A site that mixes aromatic and aliphatic side chains with exposed backbone and scattered charges poses a chemical problem: a binder has to cover the greasy surface without stranding polar groups away from water. The site here belonged to a pyridoxamine 5'-phosphate oxidase N-terminal domain-containing protein from the Terrabacteria group. Every verdict on binding came from a computed assessment of a predicted structure, and nothing was measured.

Target sequence: MNIMKLSDSARQLIGSDPATLVTINRDGSPQVSLVWVTVQSRADGGDELVTAHLQEHQKIRNIRRDPRVAVTIASTDRSGPQTPYLSIRGTARVEEGGAPELLDEIATTIFGPGTGFPPPDAPPGYLTRITIEKVGGVGPWAA

Starting minibinder, 65 residues: MSKEKIKQHLTFILENFGVYDPQTGAVSTDKELPEQAKEIVRRILKNLGESPDEYLQLMEEVINS

The predicted pose of the binder on its target:
């Protein structure tokens, strides 16, 4: 039922710092890792988070078995009395291919052109798409 | 961009070359940095005005420890 659109402030935070991604291991314990994440539009008009990896890391195998994920990003905005952070609960799915294009886009945004990452012989890799179920944390995106 | 944020981004990049064990987050002790990864790090750090040789030397020490 819910079409989830992120606020402009959440969109800005997501593009500026690495995110922390939590996936669920086979034994139910959490696996925690740093990822690059971006926001893309869904066909239904909502937003989703997308991460990319060149290799099949354990987090990808975790998501294929149990798609529940969480994402958090702490804001670097120190202008107020709080340290804001974004917290997202979601459900992920993995697509094969498309990773070099997304990684190049993100690397160019962060560092400018000419980084060489991903290399031209990079494999097609994996895109992980996260349907957003709940947005929280501390900051304007929680209000 | 702060040096800590640069290091976080470089950590993600190097993970895509298999330098870090993604299950534990530990640095692989049996791997050298691939030449492609080193060249990417050099380009990024030079563009940011940072010293790539110092960072790469420290990473090689961590990998080989």
């Amino acid at each position: 039922m819910n079409i989830m659109k992120l606020s402009d402030s959440a969109r800005q935070l997501i593009g500026s710092d690495p995110a922390t991604l939590v996936t669920i291991n086979r034994d139910g314990s959490p696996q925690v890792s740093l990822v690059w994440v971006t926001v893309q539009s869904r066909a239904d008009g909502g937003d989703e988070l997308v991460t990319a990896h060149l290799q099949e890391h354990q987090k990808i195998r975790n998501i294929r078995r149990d798609p529940r994920v969480a994402v958090t990003i702490a804001s670097t905005d120190r202008s107020g009395p709080q340290t804001p952070y974004l917290s997202i609960r979601g459900t992920a799915r993995v697509e094969e291919g498309g990773a070099p294009e997304l990684l190049d886009e993100i690397a160019t945004t962060i560092f400018g052109p000419g980084t060489g990452f991903p290399p031209p012989d990079a494999p097609p890799g994996y895109l992980t798409r996260i349907t957003i179920e709940k947005v929280g944390g501390v900051g304007p995106w929680a209000a | 961009m702060s040096k800590e944020k640069i290091k976080q981004h470089l950590t993600f990049i190097l993970e895509n070359f298999g330098v870090y064990d993604p299950q534990t987050g530990a640095v692989s002790t049996d791997k050298e940095l691939p030449e492609q990864a080193k060249e990417i790090v050099r380009r990024i750090l030079k563009n940011l005005g940072e010293s790539p040789d110092e960072y790469l030397q420290l990473m090689e020490e961590v990998i080989n420890s």

The binder faced the target with two helices. Each trial was compared with the parent, meaning the best design up to that point, and all edits were to binder residues.

## Trial 1: Ile44→Arg

Ile44→Arg, in helix 2, made the design far less likely to bind, by the model. Isoleucine had rested against target Phe111 and Thr115, whereas the variant could not be placed reliably. Burying a long, charged side chain there was probably too costly. The parent stayed.

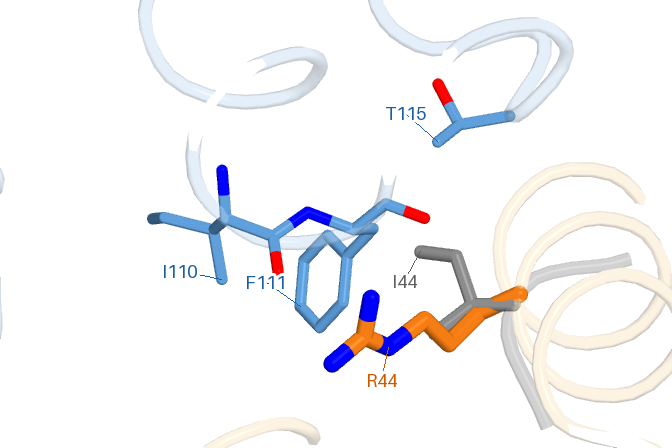
Ile44→Arg laid onto the parent's pose near target Ile110, Phe111 and Thr115, with the old side chain gray, the new one orange and target residues blue. Only one of the repeated predictions is pictured each time, with dashes for its possible hydrogen bonds; a bond that most other predictions lack is treated as absent in the text.

## Trial 2: Ile13→Thr

With Ile13→Thr in helix 1, the predicted chance of binding was about the same. Isoleucine had touched target Trp36 and Phe117, while threonine reached only Phe117. The position apparently tolerated a smaller, more polar branched residue, but the edit was not kept.

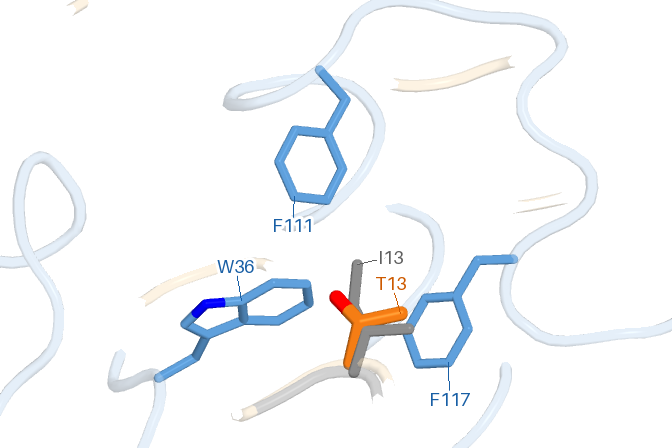
Ile13→Thr beside target Trp36, Phe111 and Phe117.

## Trial 3: Gln8→Met

The model found the helix 1 variant Gln8→Met about as likely to bind as the parent. Methionine preserved glutamine's contact with target Pro18 and added target Leu34. The extra nonpolar contact brought no evident benefit, so glutamine remained.

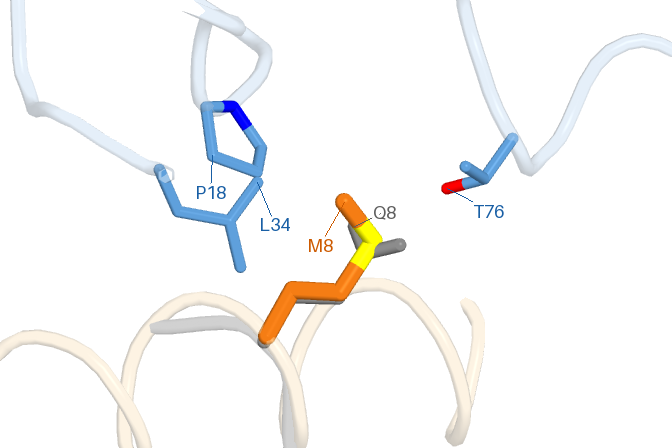
Gln8→Met near target Pro18, Leu34 and Thr76.

## Trial 4: Asn16→Met

Asn16→Met, in helix 1, hardly changed the modelled likelihood of binding and was set aside. Asparagine had hydrogen-bonded to the backbone of target Leu54 and, through its own backbone, to target Gln55. Methionine lost both bonds but still lay against target Leu54 and Phe117, so nonpolar contact may have compensated.

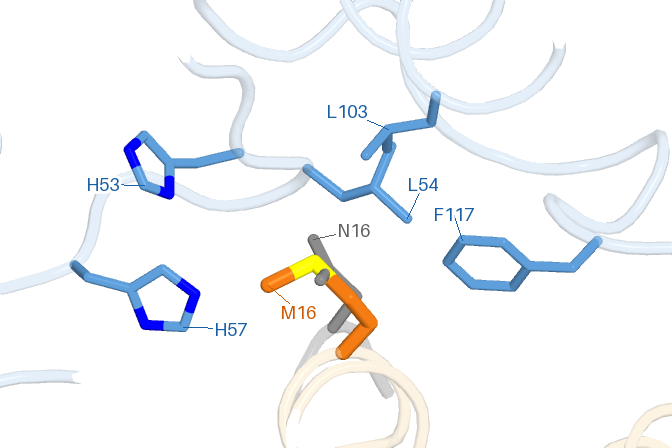
Asn16→Met among target His53, Leu54, Leu103 and Phe117.

## Trial 5: Asn16→Leu

Binding was predicted to be about equally likely after Asn16→Leu. Leucine gave up the same hydrogen bonds and settled against target Leu103 and Phe117, again suggesting that those bonds were dispensable. The parent was unchanged.

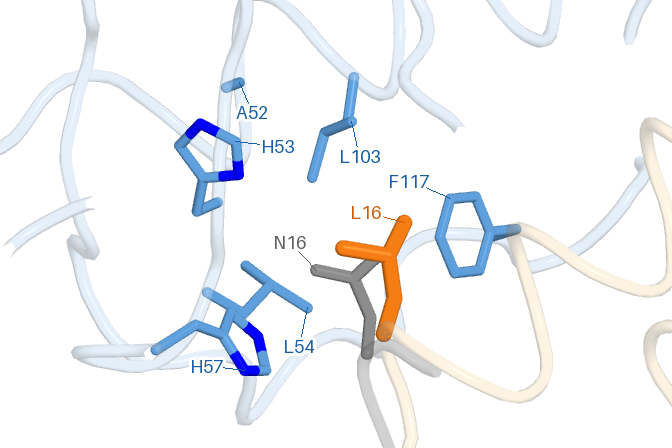
Asn16→Leu with target Leu54, Leu103 and Phe117.

## Trial 6: Phe12→Ile/Asn47→Gln

Phe12→Ile/Asn47→Gln made the design more likely to bind, by the model. In helix 1, phenylalanine had touched target Val35, Trp36, His53 and Leu103. Isoleucine kept the first two and exchanged the others for Pro18 and Leu34. In helix 2, asparagine had only grazed target Pro113, whereas the longer glutamine hydrogen-bonded to its backbone.

Either a better nonpolar fit or the new bond could have helped, and this trial could not separate them. Both edits were carried forward.

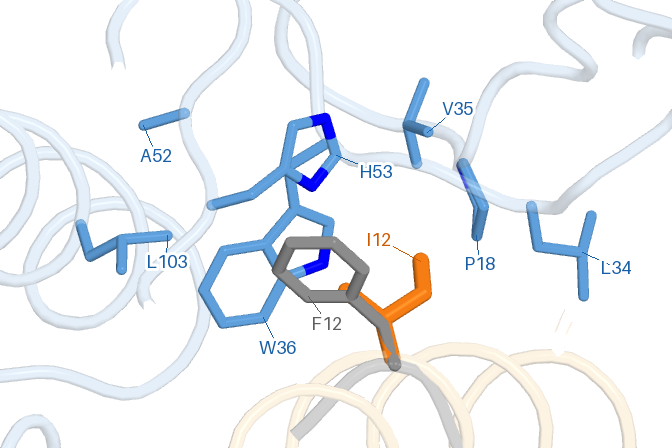
Phe12→Ile amid target Pro18, Leu34, Val35, Trp36, His53 and Leu103.

## Trial 7: His9→Val/Pro22→Phe

After His9→Val/Pro22→Phe, the model judged binding far less likely. Binder His9, in helix 1, had nestled among target Pro18, Trp36, Ile110 and Phe111 and hydrogen-bonded to Trp36. Binder Pro22, in a loop, had touched target His57.

The variant had no trustworthy placement and was dropped. Valine's side chain is smaller than histidine's and cannot hydrogen-bond, which was a plausible cause, but replacing proline may also have disturbed the loop.

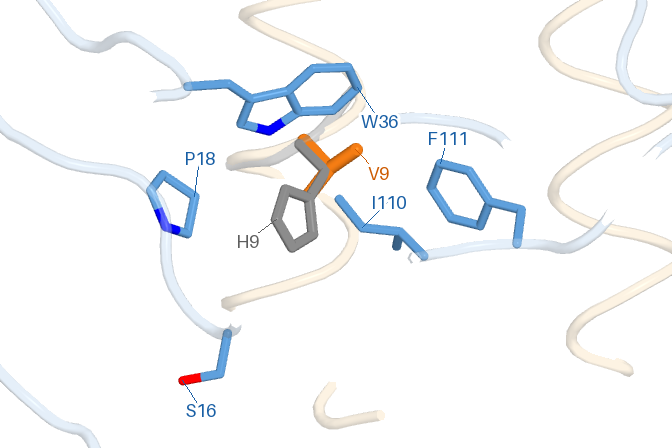
His9→Val near target Pro18, Trp36, Ile110 and Phe111.

## Trial 8: Ile13→Val/Gln36→Met

Ile13→Val/Gln36→Met left the predicted prospects of binding level with the parent's. Valine held on to target Trp36 and Phe117 and also met Phe111. In helix 2, methionine retained glutamine's contact with target Pro119 but lost its hydrogen bond to target Asp121. The effects may have been small or may have cancelled, and neither edit was kept.

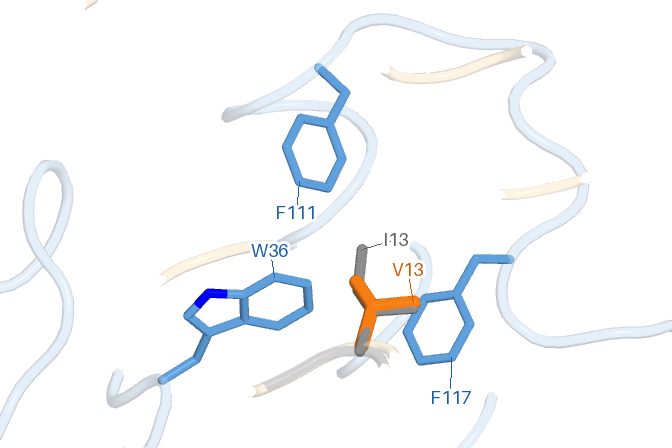
Ile13→Val facing target Trp36, Phe111 and Phe117.

## Trial 9: Glu15→Phe/Ile40→Trp

A design carrying Glu15→Phe/Ile40→Trp was far less likely to bind, according to the model, and was discarded. In helix 1, glutamate had leaned on target His57 and formed a salt bridge with target Lys59, whereas phenylalanine offered only a backbone hydrogen bond to His57. In helix 2, tryptophan kept isoleucine's contacts with target Gly116 and Phe117, reached Pro119 and hydrogen-bonded to the Gly116 backbone.

The lost charge pair, the added bulk or both could have been responsible. Binder Phe17, Pro22 and Gln36 also lost contacts, which suggested a wider disturbance.

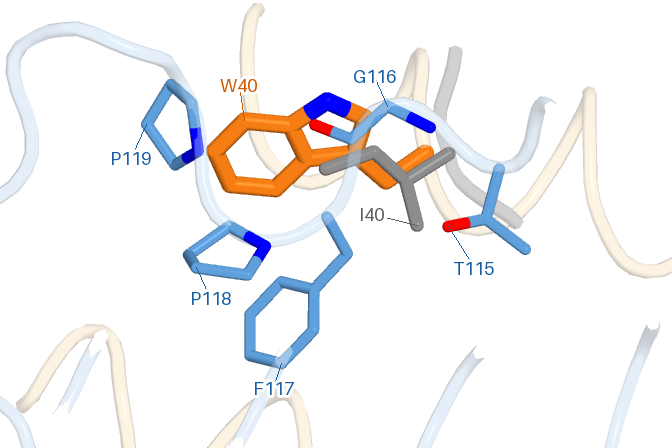
Ile40→Trp alongside target Gly116, Phe117 and Pro119.

## Trial 10: Phe17→Leu

Phe17→Leu, in helix 1, raised the modelled likelihood of binding. Leucine touched the same target residues as phenylalanine, Phe117 and Pro119, while target Phe111 gained a contact with binder Ile13 and lost one with binder Met1. The smaller hydrophobic side chain perhaps let the helix seat more comfortably. This variant became the parent.

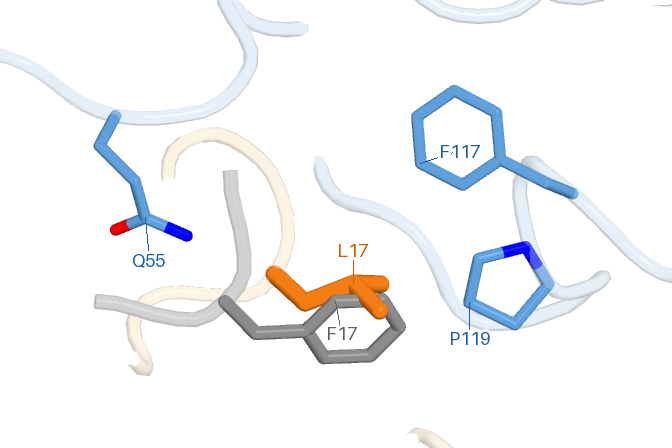
Phe17→Leu next to target Gln55, Phe117 and Pro119.

## Trial 11: Leu17→Ser/Arg43→Val

The model rated Leu17→Ser/Arg43→Val far less likely to bind, and the parent stood. Leucine had covered target Phe117 and Pro119, but serine scarcely reached Phe117. In helix 2, valine touched target Thr115 as arginine had. Lost hydrophobic cover at position 17 seemed the likelier cause, although neither edit was tested alone.

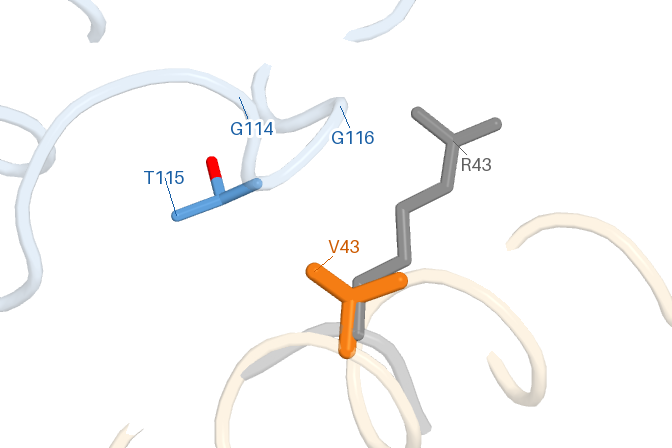
Arg43→Val by target Gly114, Thr115 and Gly116.

## Trial 12: Leu45→Ala

Leu45→Ala, in helix 2, made binding far more likely, by the model, and was carried forward. Neither side chain made steady contact with the target, so local contacts did not explain the gain.

Elsewhere, binder loop residue Gln23 left target Gln58 to touch Gln31 and hydrogen-bond to the Val32 backbone. Binder Pro22 lost target His57, and binder Gln36 lost its bond to target Asp121. Alanine may have altered the binder's internal packing and thereby its presentation of the loop.

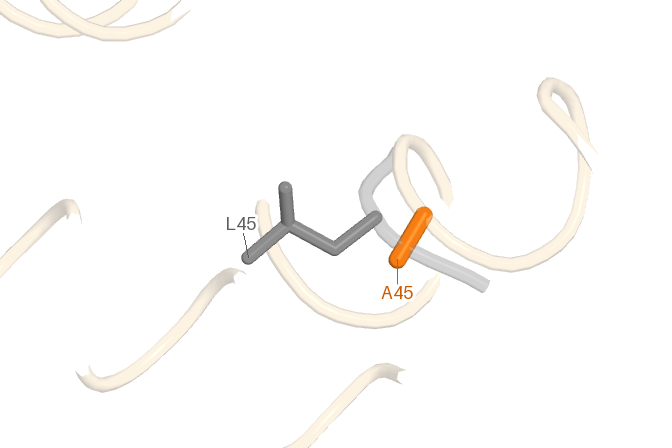
Leu45→Ala, with no target residue close enough to be drawn.

## Trial 13: Asn16→Asp/Arg43→Met

Asn16→Asp/Arg43→Met produced no appreciable shift in the predicted chance of binding. Aspartate preserved the hydrogen bond to the backbone of target Leu54 and the packing against Leu54 and Phe117, though the bond to target Gln55 disappeared. Methionine replaced arginine against target Thr115. Both charge changes seemed tolerable together, but neither was adopted.

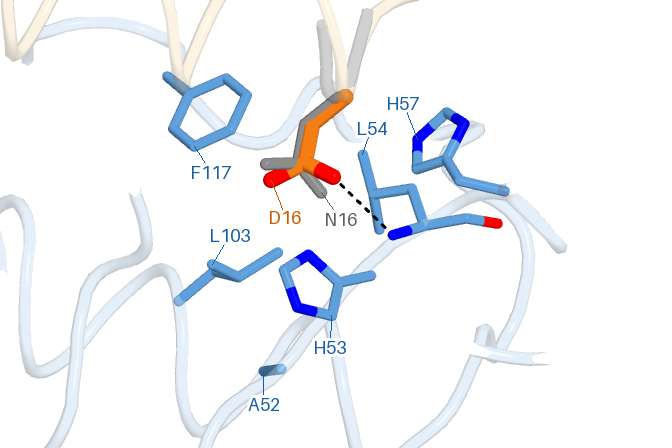
Asn16→Asp near target Leu54, His57 and Phe117.

## Trial 14: Gln47→Asn

The reversal Gln47→Asn left the design about as likely to bind in the model. Glutamine had bonded to the backbone of target Pro113, and asparagine now bonded to the backbones of both Phe111 and Pro113. This pointed toward Phe12→Ile as the useful edit in trial 6, although the parent had changed since then. Glutamine stayed.

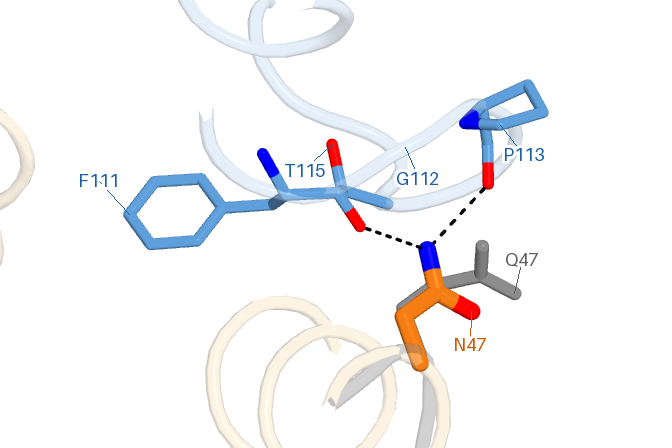
Gln47→Asn beside target Phe111, Gly112 and Pro113.

## Trial 15: Lys5→Arg

By the model, Lys5→Arg in helix 1 made binding neither more nor less likely. Arginine maintained lysine's salt bridge with target Asp17 and its contact with Pro18, adding some packing against Asp17. Either positive side chain appeared to serve, and lysine was retained.

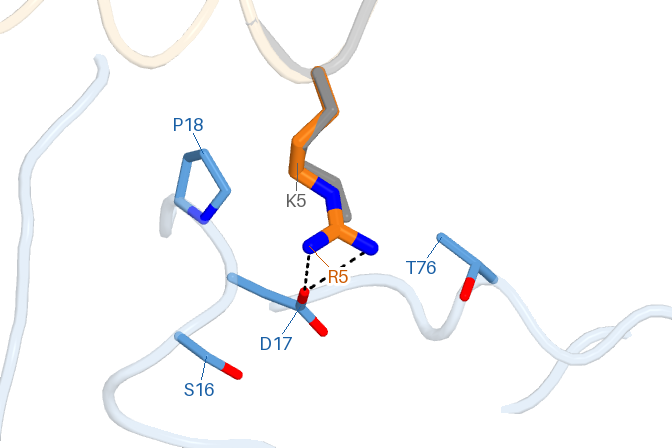
Lys5→Arg with target Asp17 and Pro18.

## Trial 16: Ile12→Leu

The computed likelihood of binding held steady with Ile12→Leu. Both isomers touched target Pro18, Leu34, Val35 and Trp36, suggesting that this patch cared little where an aliphatic side chain branched. The parent kept isoleucine.

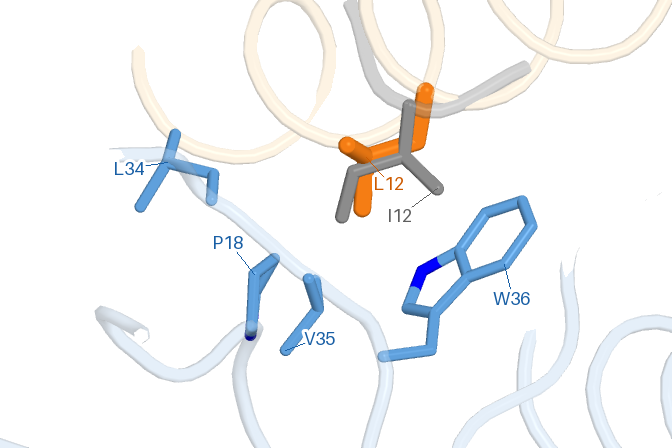
Ile12→Leu against target Pro18, Leu34, Val35 and Trp36.

## Trial 17: Arg43→Ser

Arg43→Ser gave a design about as likely to bind as its parent, in the prediction, and was not kept. Even the short serine reached target Thr115, so arginine's length and charge seemed unnecessary. That strengthened the suspicion that Leu17→Ser had caused the loss in trial 11.

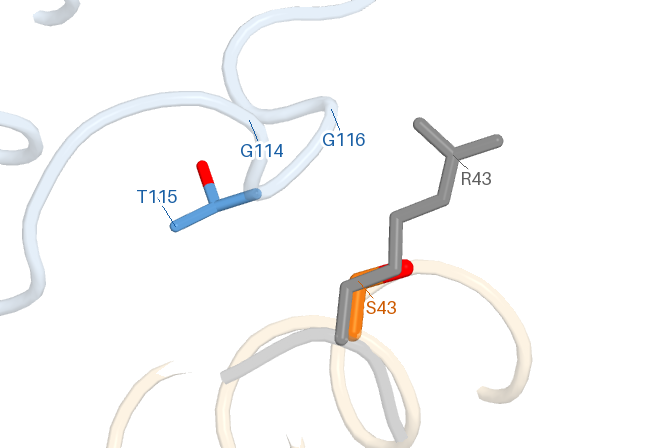
Arg43→Ser near target Gly114, Thr115 and Gly116.

## Trial 18: Gln47→Ile

Gln47→Ile made little difference to the modelled chance of binding. Isoleucine traded the hydrogen bond to the backbone of target Pro113 for contact with target Gly114 and Thr115. This position appeared to accept polar and nonpolar residues alike, and the parent remained.

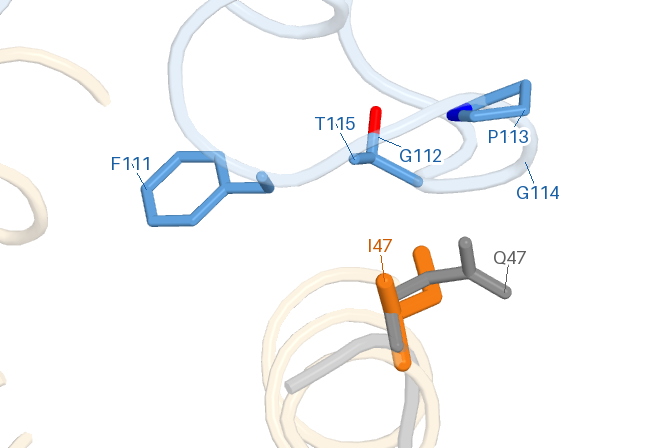
Gln47→Ile alongside target Pro113, Gly114 and Thr115.

## Trial 19: Ile12→Lys

With Ile12→Lys, the design was less likely to bind, by the model. Lysine still touched target Leu34 and Trp36 and hydrogen-bonded to the Leu34 backbone, but it lost Pro18 and Val35 and brought its charge close to target Lys59. Repulsion and poorer nonpolar cover probably outweighed the new bond. The edit was dropped.

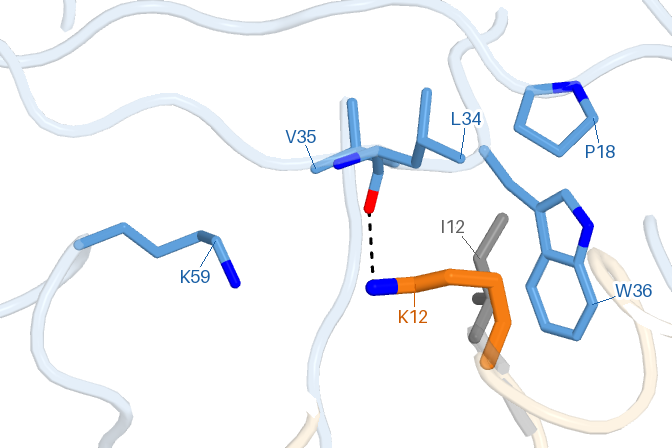
Ile12→Lys among target Pro18, Leu34, Val35, Trp36 and Lys59.

## What the predictions favored

The best design was that of trial 12, carrying Phe12→Ile/Phe17→Leu/Leu45→Ala/Asn47→Gln. By the model, it was far more likely to bind than the start, and its interface was predicted with confidence.

Final sequence: MSKEKIKQHLTIILENLGVYDPQTGAVSTDKELPEQAKEIVRRIAKQLGESPDEYLQLMEEVINS

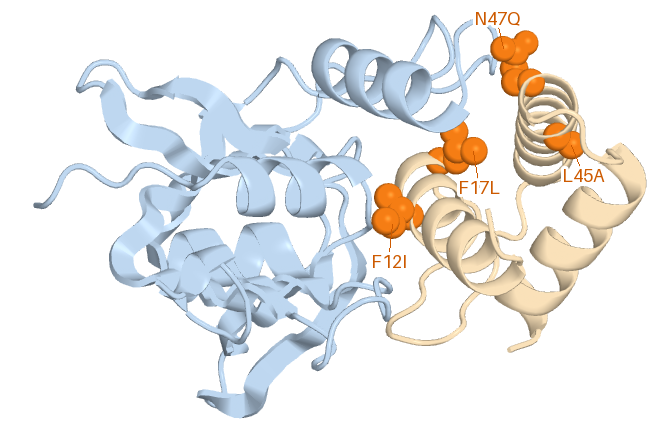
The final complex, with the target pale blue, the binder pale orange and the side chains that differ from the start as orange spheres.

The predictions favored medium-sized hydrophobic side chains at the heart of the interface. Binder position 12 suited isoleucine or leucine against target Pro18, Leu34, Val35 and Trp36, and position 17 suited leucine against target Phe117 and Pro119. Binder Ile13, Ile40, Ile44 and Leu48 completed the cover of the target's aromatic rings. Away from direct contact, alanine was strongly preferred to leucine at binder position 45.

The favored design also held a positive residue at position 5 opposite target Asp17, histidine at 9 bonded to target Trp36, and glutamate at 15 opposite target Lys59, though the last two were changed only in paired edits. Binder positions 8, 16, 43 and 47 accepted varied chemistry, and an added contact or hydrogen bond was no guarantee of improvement.

The predictions argued against positive charge at binder positions 12 and 44. Less certainly, because the edits came in pairs, they disfavored a small polar residue at 17, the joint replacement of His9 and Pro22, and bulky aromatics at 15 and 40 together.